Interviewer: The target is an EF-hand domain-containing protein from Streptomyces: MNATQVDQAFSIIDANKNGTVTLAEITSALEDRQIDVDAGSLDTAFRELDKDGDGRLTHAEFSGFQMEPYKSSVGTTLAKLLA

The starting minibinder is: SLERLRAIKRELERILRRYVRTKPIEELVEIVKRYVESLGFRARVYGEYVDKRSGDSTYLIEARHPDGYRILTWLETEGGDIYFKIFARLLPRQ

Co-folded model of the target and the binder:
């Protein structure tokens, strides 16, 4: 994903517009669109990006899906939200 | 079959609805895991975290079956109440 795609994906996932996304919101957005995801890979990436361990990613933390090691794995899956 | 998967999802929903008001979330996680394992699924728990201020917690349980069934069960607390959501899909075999 590029920066514009990250913004768009975050907006789709953050349906409540509270400025953060949870693992549940990411999973629900993907499953609602019938996009298959490896839950273990998503959980691992989420935990690594969630710096304070509060179970929520800010927009800045979520942008980490643009970068390796996530770009070619979970980031590719998240890009499917925009198709 | 898809019919069997849908029946499993409905039973899991019934079990959770029965217990969400009387049991702690950690016990519900074990109930879900034991139920799906009794049917031949392999279950793993992901997304375990607890908000230290509120005490709210969340769990994601992924269950996979050799017949291609995949069930995701999301459990979380909010304001002292327990919420759940179940996704069930039949995955193609490769």

Designer: Every structure here, and every gain, loss or tie, is computed rather than measured.

Interviewer: The first design makes Leu72Met and Arg89Asp in the binder's strands. Leu72 rests on target Glu31, while Arg89 salt-bridges Asp36 and hydrogen-bonds to Gln34's backbone. What happens?

Designer: It scores far below the start, with no reliable binding mode. Aspartate probably meets repulsion from this acidic patch, though methionine may contribute.

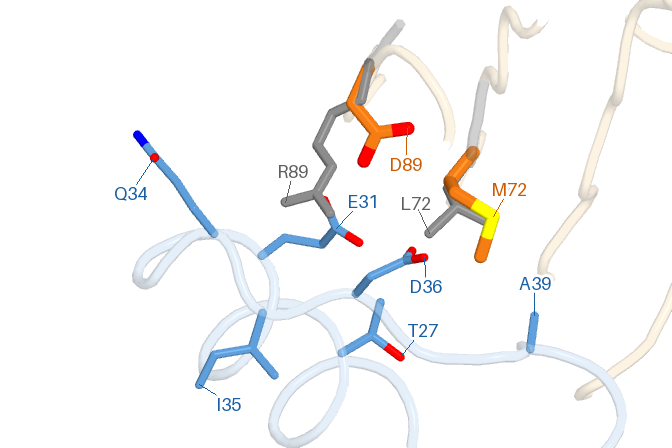
Arg89Asp and Leu72Met, overlaid on the earlier pose near target Glu31, Gln34 and Asp36, with old side chains gray, new ones orange and target residues blue. Throughout, dashed lines are the polar contacts of just the one model drawn; the text goes by what most predictions agree on, which may be fewer bonds.

Interviewer: What about Glu48Lys, Leu60Glu and Arg64Gln? Loop residue Glu48 hydrogen-bonds through its backbone to target Arg47; the other two, in strand 3, graze Thr27, Ala39 and Val37.

Designer: They are predicted to diminish binding sharply, leaving the placement uncertain. Glutamate at 60 may be too polar for its surroundings.

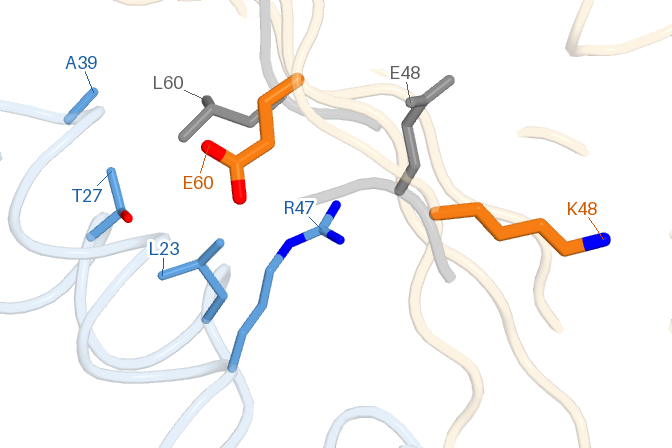
Leu60Glu and Glu48Lys, overlaid on the earlier pose near target Thr27, Ala39 and Arg47.

Interviewer: And Arg70Lys, in strand 4, where arginine salt-bridges target Glu31 and Asp36?

Designer: That scores far above the start and becomes the best design so far. Lysine keeps both bridges and hydrogen-bonds to target Val37's backbone, while binder Tyr49 gains contact with target Leu23 and Asp43. The compact charged tip may let the sheet settle better.

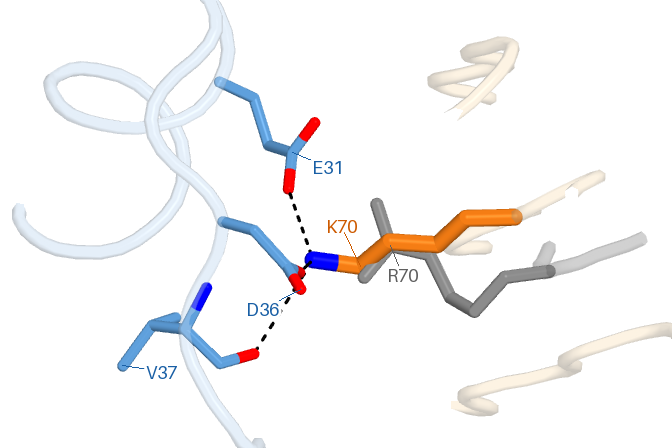
Arg70Lys beside target Glu31, Asp36 and Val37.

Interviewer: With Lys70 kept, strand 3 takes Leu60Tyr, Glu62Lys and Arg64Lys. Leu60 brushes target Ala39, Glu62 hydrogen-bonds to Ala39's backbone near Asp38, and Arg64 engages Asp36 and Val37.

Designer: Predicted binding falls steeply, and no convincing complex forms. Removing a like charge near Asp38 sounds helpful, but lost backbone bonds or tyrosine's bulk could outweigh it.

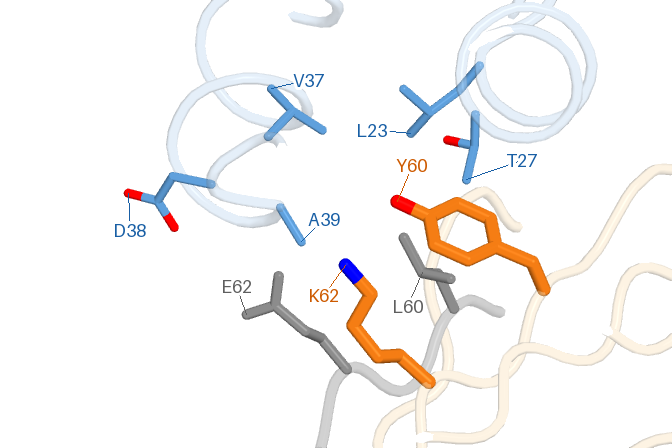
Glu62Lys and Leu60Tyr near target Val37, Asp38 and Ala39.

Interviewer: How does Trp74Tyr fare? This strand 4 tryptophan lies against the target helix at Leu23, Ala24 and Thr27.

Designer: It scores below the best design so far. Tyrosine retains only Ala24, so lost nonpolar packing is the likely cost.

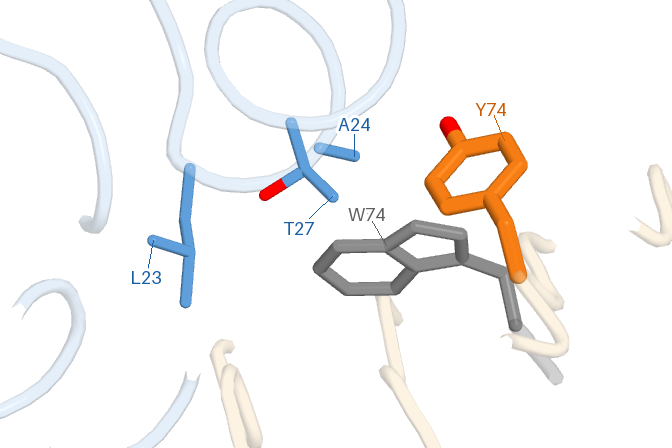
Trp74Tyr beside target Leu23, Ala24 and Thr27.

Interviewer: Consider Lys33Arg, Lys70Arg and Phe87Arg. Helical Lys33 has no lasting target contact, Lys70 bridges Glu31 and Asp36, and Phe87, in strand 5, covers Ser28 and Glu31.

Designer: Together they are predicted to diminish binding greatly. Arg87 gains a bridge to target Asp32 but leaves Ser28. Arg70 keeps lysine's contacts, yet restoring it probably hurts, given the earlier swap.

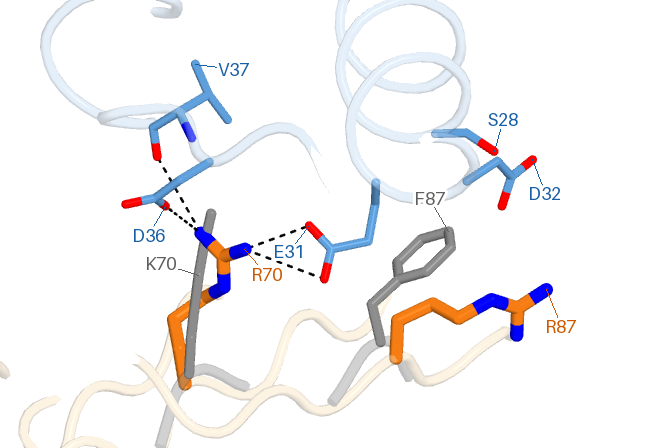
Lys70Arg and Phe87Arg near target Ser28, Glu31, Asp32 and Asp36.

Interviewer: What of Tyr46Leu with Gly47Ile? Tyr46, in strand 1, lies across target Ala39, Gly40 and Asp43; loop residue Gly47 skims Arg47.

Designer: The pair scores far lower and lacks a dependable pose. That shallow surface may need a flat ring, or the loop may need glycine's flexibility.

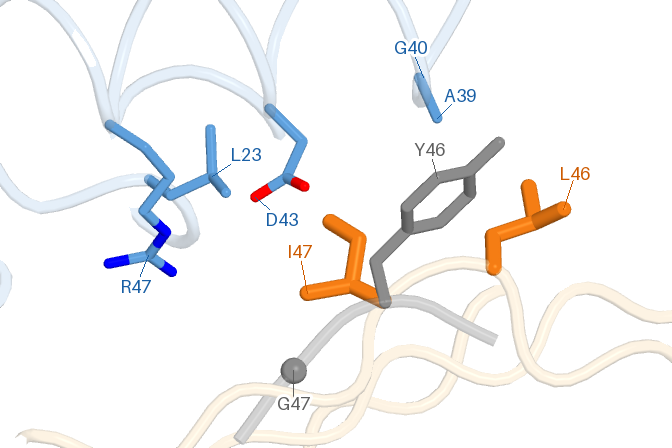
Tyr46Leu and Gly47Ile near target Ala39, Gly40, Asp43 and Arg47.

Interviewer: Then Glu62Ile, Leu72Ile and Arg89Val, across the sheet? The originals touch target Ala39, Glu31, and the Glu31, Gln34 and Asp36 cluster, respectively.

Designer: A large predicted loss, with no trustworthy docking. Nonpolar side chains cannot replace the hydrogen bonds and salt bridges at 62 and 89, which plausibly explains it.

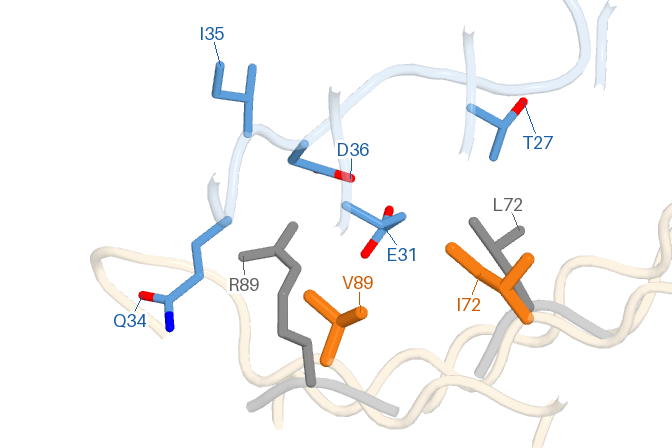
Arg89Val and Leu72Ile, overlaid on the earlier pose near target Glu31, Gln34 and Asp36.

Interviewer: Take Asp51Pro and Lys70Asp. Asp51, in strand 2, pairs with target Arg56, and Lys70 with Glu31 and Asp36.

Designer: This scores far below the best design so far, without a settled pose. Aspartate would face like charges, and proline could both remove a bridge and disturb the strand.

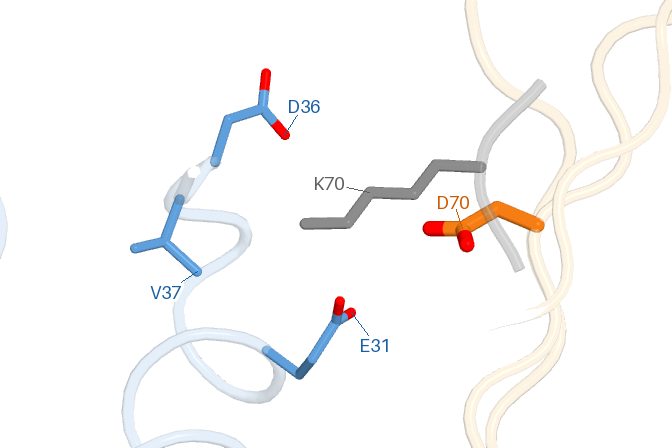
Lys70Asp near target Glu31, Asp36 and Val37.

Interviewer: Suppose Tyr46Gln joins Arg89Met, replacing the ring on target Gly40 and the charge between Glu31 and Asp36?

Designer: That is predicted to diminish binding heavily. Gln46 hardly reaches the target, and Met89 lies along Gln34, Ile35 and Asp36 without salt bridges. Either loss could matter.

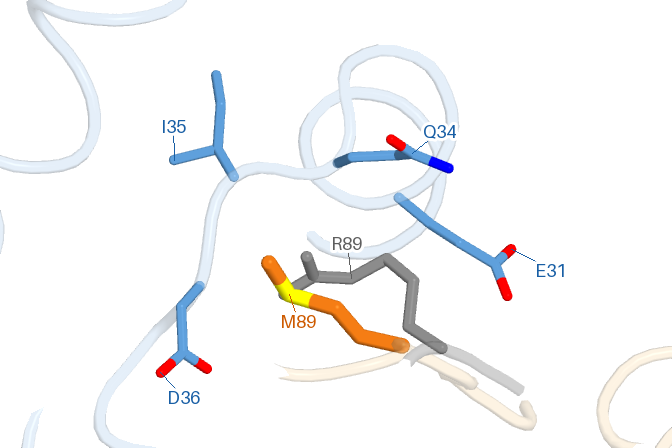
Arg89Met beside target Glu31, Gln34, Ile35 and Asp36.

Interviewer: How about Val50Gln and Arg64Tyr? Val50, in strand 2, brushes target Asp54 and Gly55; Arg64 bonds to Asp36 and Val37's backbone.

Designer: It scores lower. Both new side chains make only glancing contact, and losing arginine's polar bonds seems the likelier cause.

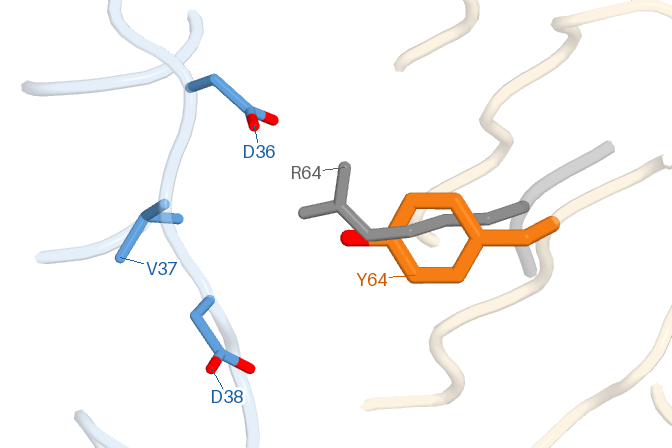
Arg64Tyr near target Asp36, Val37 and Asp38.

Interviewer: And Tyr49Phe with Leu91Tyr? Tyr49, in strand 2, contacts target Leu23 and Arg47 and hydrogen-bonds to Asp43; loop residue Leu91 leans on Asp36.

Designer: Predicted binding drops. Phe49 still nestles against the target but lacks the hydroxyl for Asp43, and Tyr91 loses steady contact. Both changes may contribute.

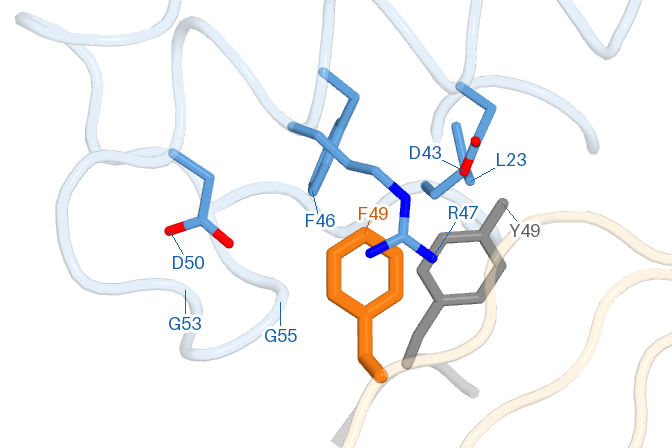
Tyr49Phe among target Leu23, Asp43, Phe46 and Arg47.

Interviewer: What follows from Lys52Val, Lys70Arg and Leu91Val? Lys52 meets the target's Gly53 and Asp54 loop to loop, Lys70 holds its acidic partners, and Leu91 touches Asp36.

Designer: The design scores far below the best design so far. Val52 loses a backbone bond to Asp54, Arg70 loses the bond to Val37, and Val91 drifts out of contact. The valines are perhaps too short.

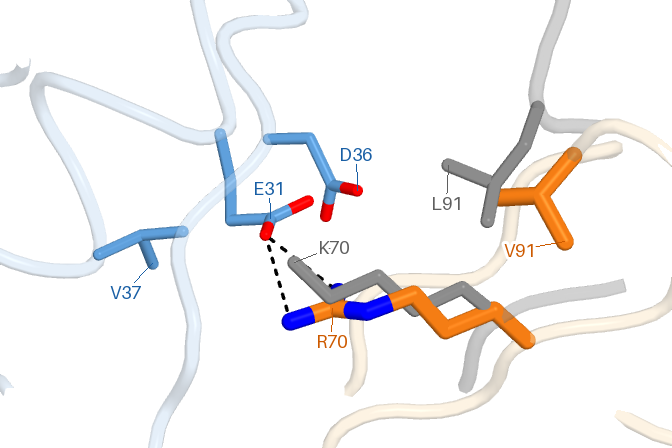
Lys70Arg and Leu91Val near target Glu31, Asp36 and Val37.

Interviewer: Now Tyr46Phe, Glu48Pro and Thr58Ala. Tyr46 covers target Ala39, Gly40 and Asp43 and hydrogen-bonds to Gly40's backbone, Glu48 grazes Arg47, and Thr58, in strand 3, has no stable contact.

Designer: These are predicted to boost binding, and all carry forward. Phe46 keeps the packing without the hydrogen bond, Pro48's backbone bonds to target Arg47, and binder Arg44 gains a bridge to target Asp38. Proline may steady the loop, but no mutation is isolated.

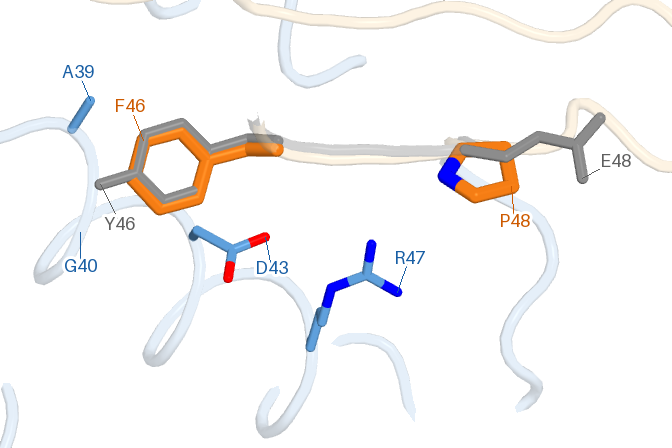
Tyr46Phe and Glu48Pro beside target Ala39, Gly40, Asp43 and Arg47.

Interviewer: From there, what do Val20Ile, Lys70Ser and Trp74Ile do? Loop residue Val20 has no steady partner, Lys70 bridges target Glu31 and Asp36, and Trp74 sits on Leu23 and Ala24.

Designer: The score is essentially unchanged, so they are not kept. Ser70 loses the bridges, while Ile74 moves onto target Thr27 and Ser28 and binder Leu60 reaches Leu23 and Thr27. Improved packing may offset the lost charge.

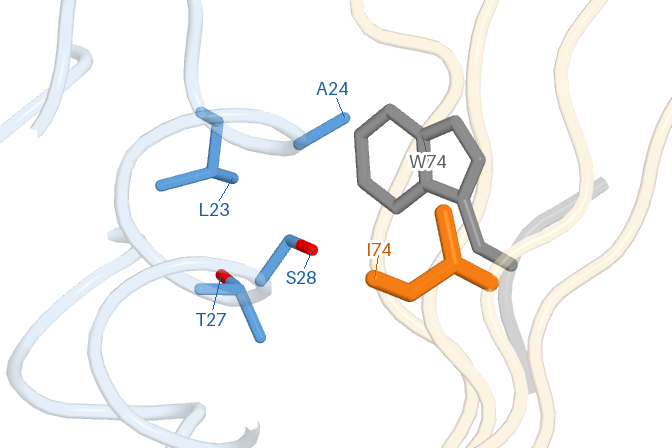
Trp74Ile near target Leu23, Ala24, Thr27 and Ser28.

Interviewer: And Phe46Arg, Phe87Trp and Arg89Val? These replace the rings on target Gly40 and Ser28, and the arginine bridging Glu31 and Asp36.

Designer: They score far lower, with no credible placement. Losing the ring at 46 and the charge at 89 echoes earlier losses, so tryptophan's own effect is unclear.

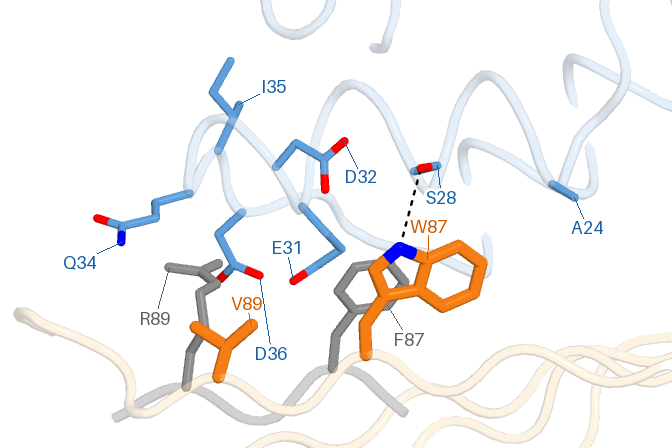
Phe87Trp and Arg89Val near target Ser28, Glu31 and Asp36.

Interviewer: What about Lys85Glu alone? That strand 5 lysine only brushes target Ser28.

Designer: It is predicted to diminish binding sharply. The binder shifts, Glu85 lies near target Glu25, and binder Tyr49 and Trp74 lose target Leu23. Repulsion probably makes even this lightly touching position matter.

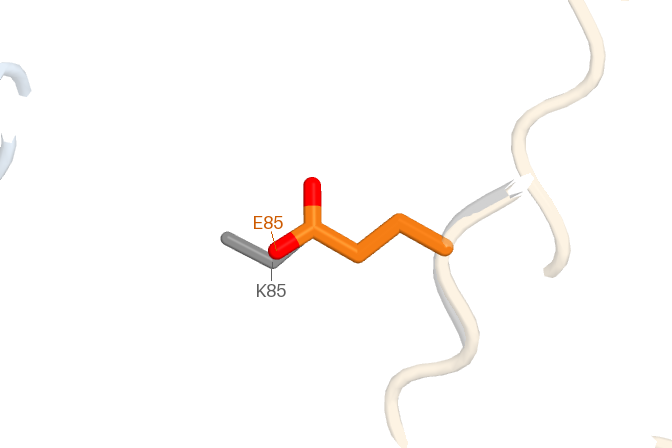
Lys85Glu, with the old binder overlaid on the new pose and no target residue near enough to draw.

Interviewer: And Trp74Ile with Arg93Pro? Trp74 rests on target Leu23 and Ala24; loop residue Arg93 makes no lasting contact.

Designer: This scores above the best design so far and is kept. Ile74 again meets target Thr27 and Ser28, binder Leu60 gains Leu23 and Thr27, and Leu72 gains Thr27. The smaller nonpolar residue likely lets its neighbors close in, though a contribution from Pro93 cannot be excluded.

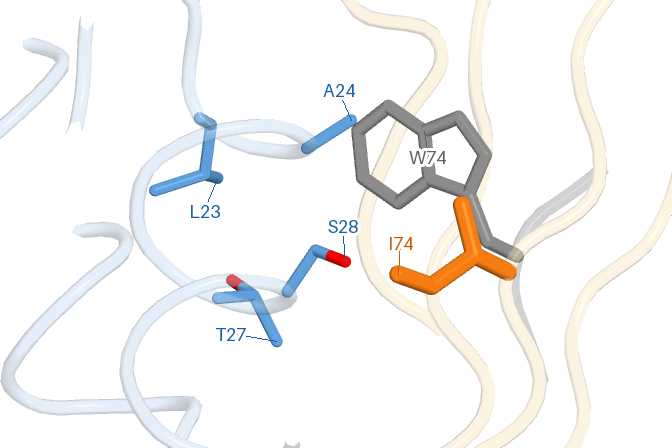
Trp74Ile beside target Leu23, Ala24, Thr27 and Ser28.

Interviewer: Which design is best overall?

Designer: That last one, with Tyr46Phe, Glu48Pro, Thr58Ala, Arg70Lys, Trp74Ile and Arg93Pro. It scores far above the start, with a confidently predicted interface: SLERLRAIKRELERILRRYVRTKPIEELVEIVKRYVESLGFRARVFGPYVDKRSGDSAYLIEARHPDGYKILTILETEGGDIYFKIFARLLPPQ

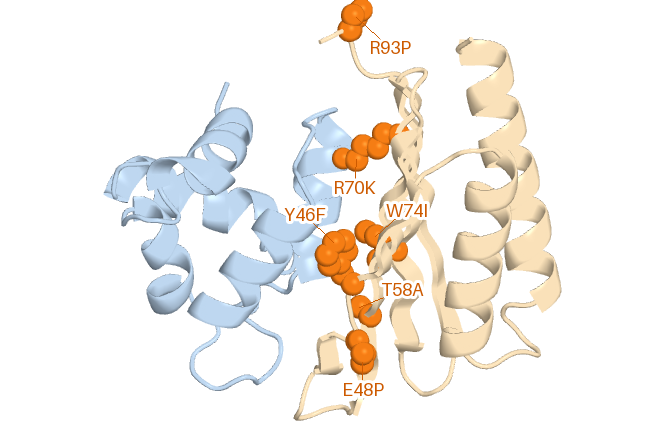
The final complex, target pale blue and binder pale orange, with side chains that differ from the start as orange spheres.

Interviewer: What does this target want from a binder?

Designer: The predictions favor positive charge facing target Glu31 and Asp36, supplied by binder Arg64, Arg89 and Lys70, where lysine beats arginine. They favor nonpolar packing from Leu60, Leu72, Ile74 and Phe87 along the target helix from Leu23 to Asp32, an aromatic ring at 46 over target Ala39 and Gly40, and Tyr49's hydroxyl toward target Asp43. Binder Asp51 and Lys52 hold the target loop from Gly53 to Arg56.

They disfavor acidic residues at binder positions 70, 85 and 89, tyrosine at 74, and losing the ring at 46 or the arginine at 89. Only the preferences for lysine over arginine at 70, against tyrosine at 74 and against glutamate at 85 rest on single mutations; the others are inferred from combinations.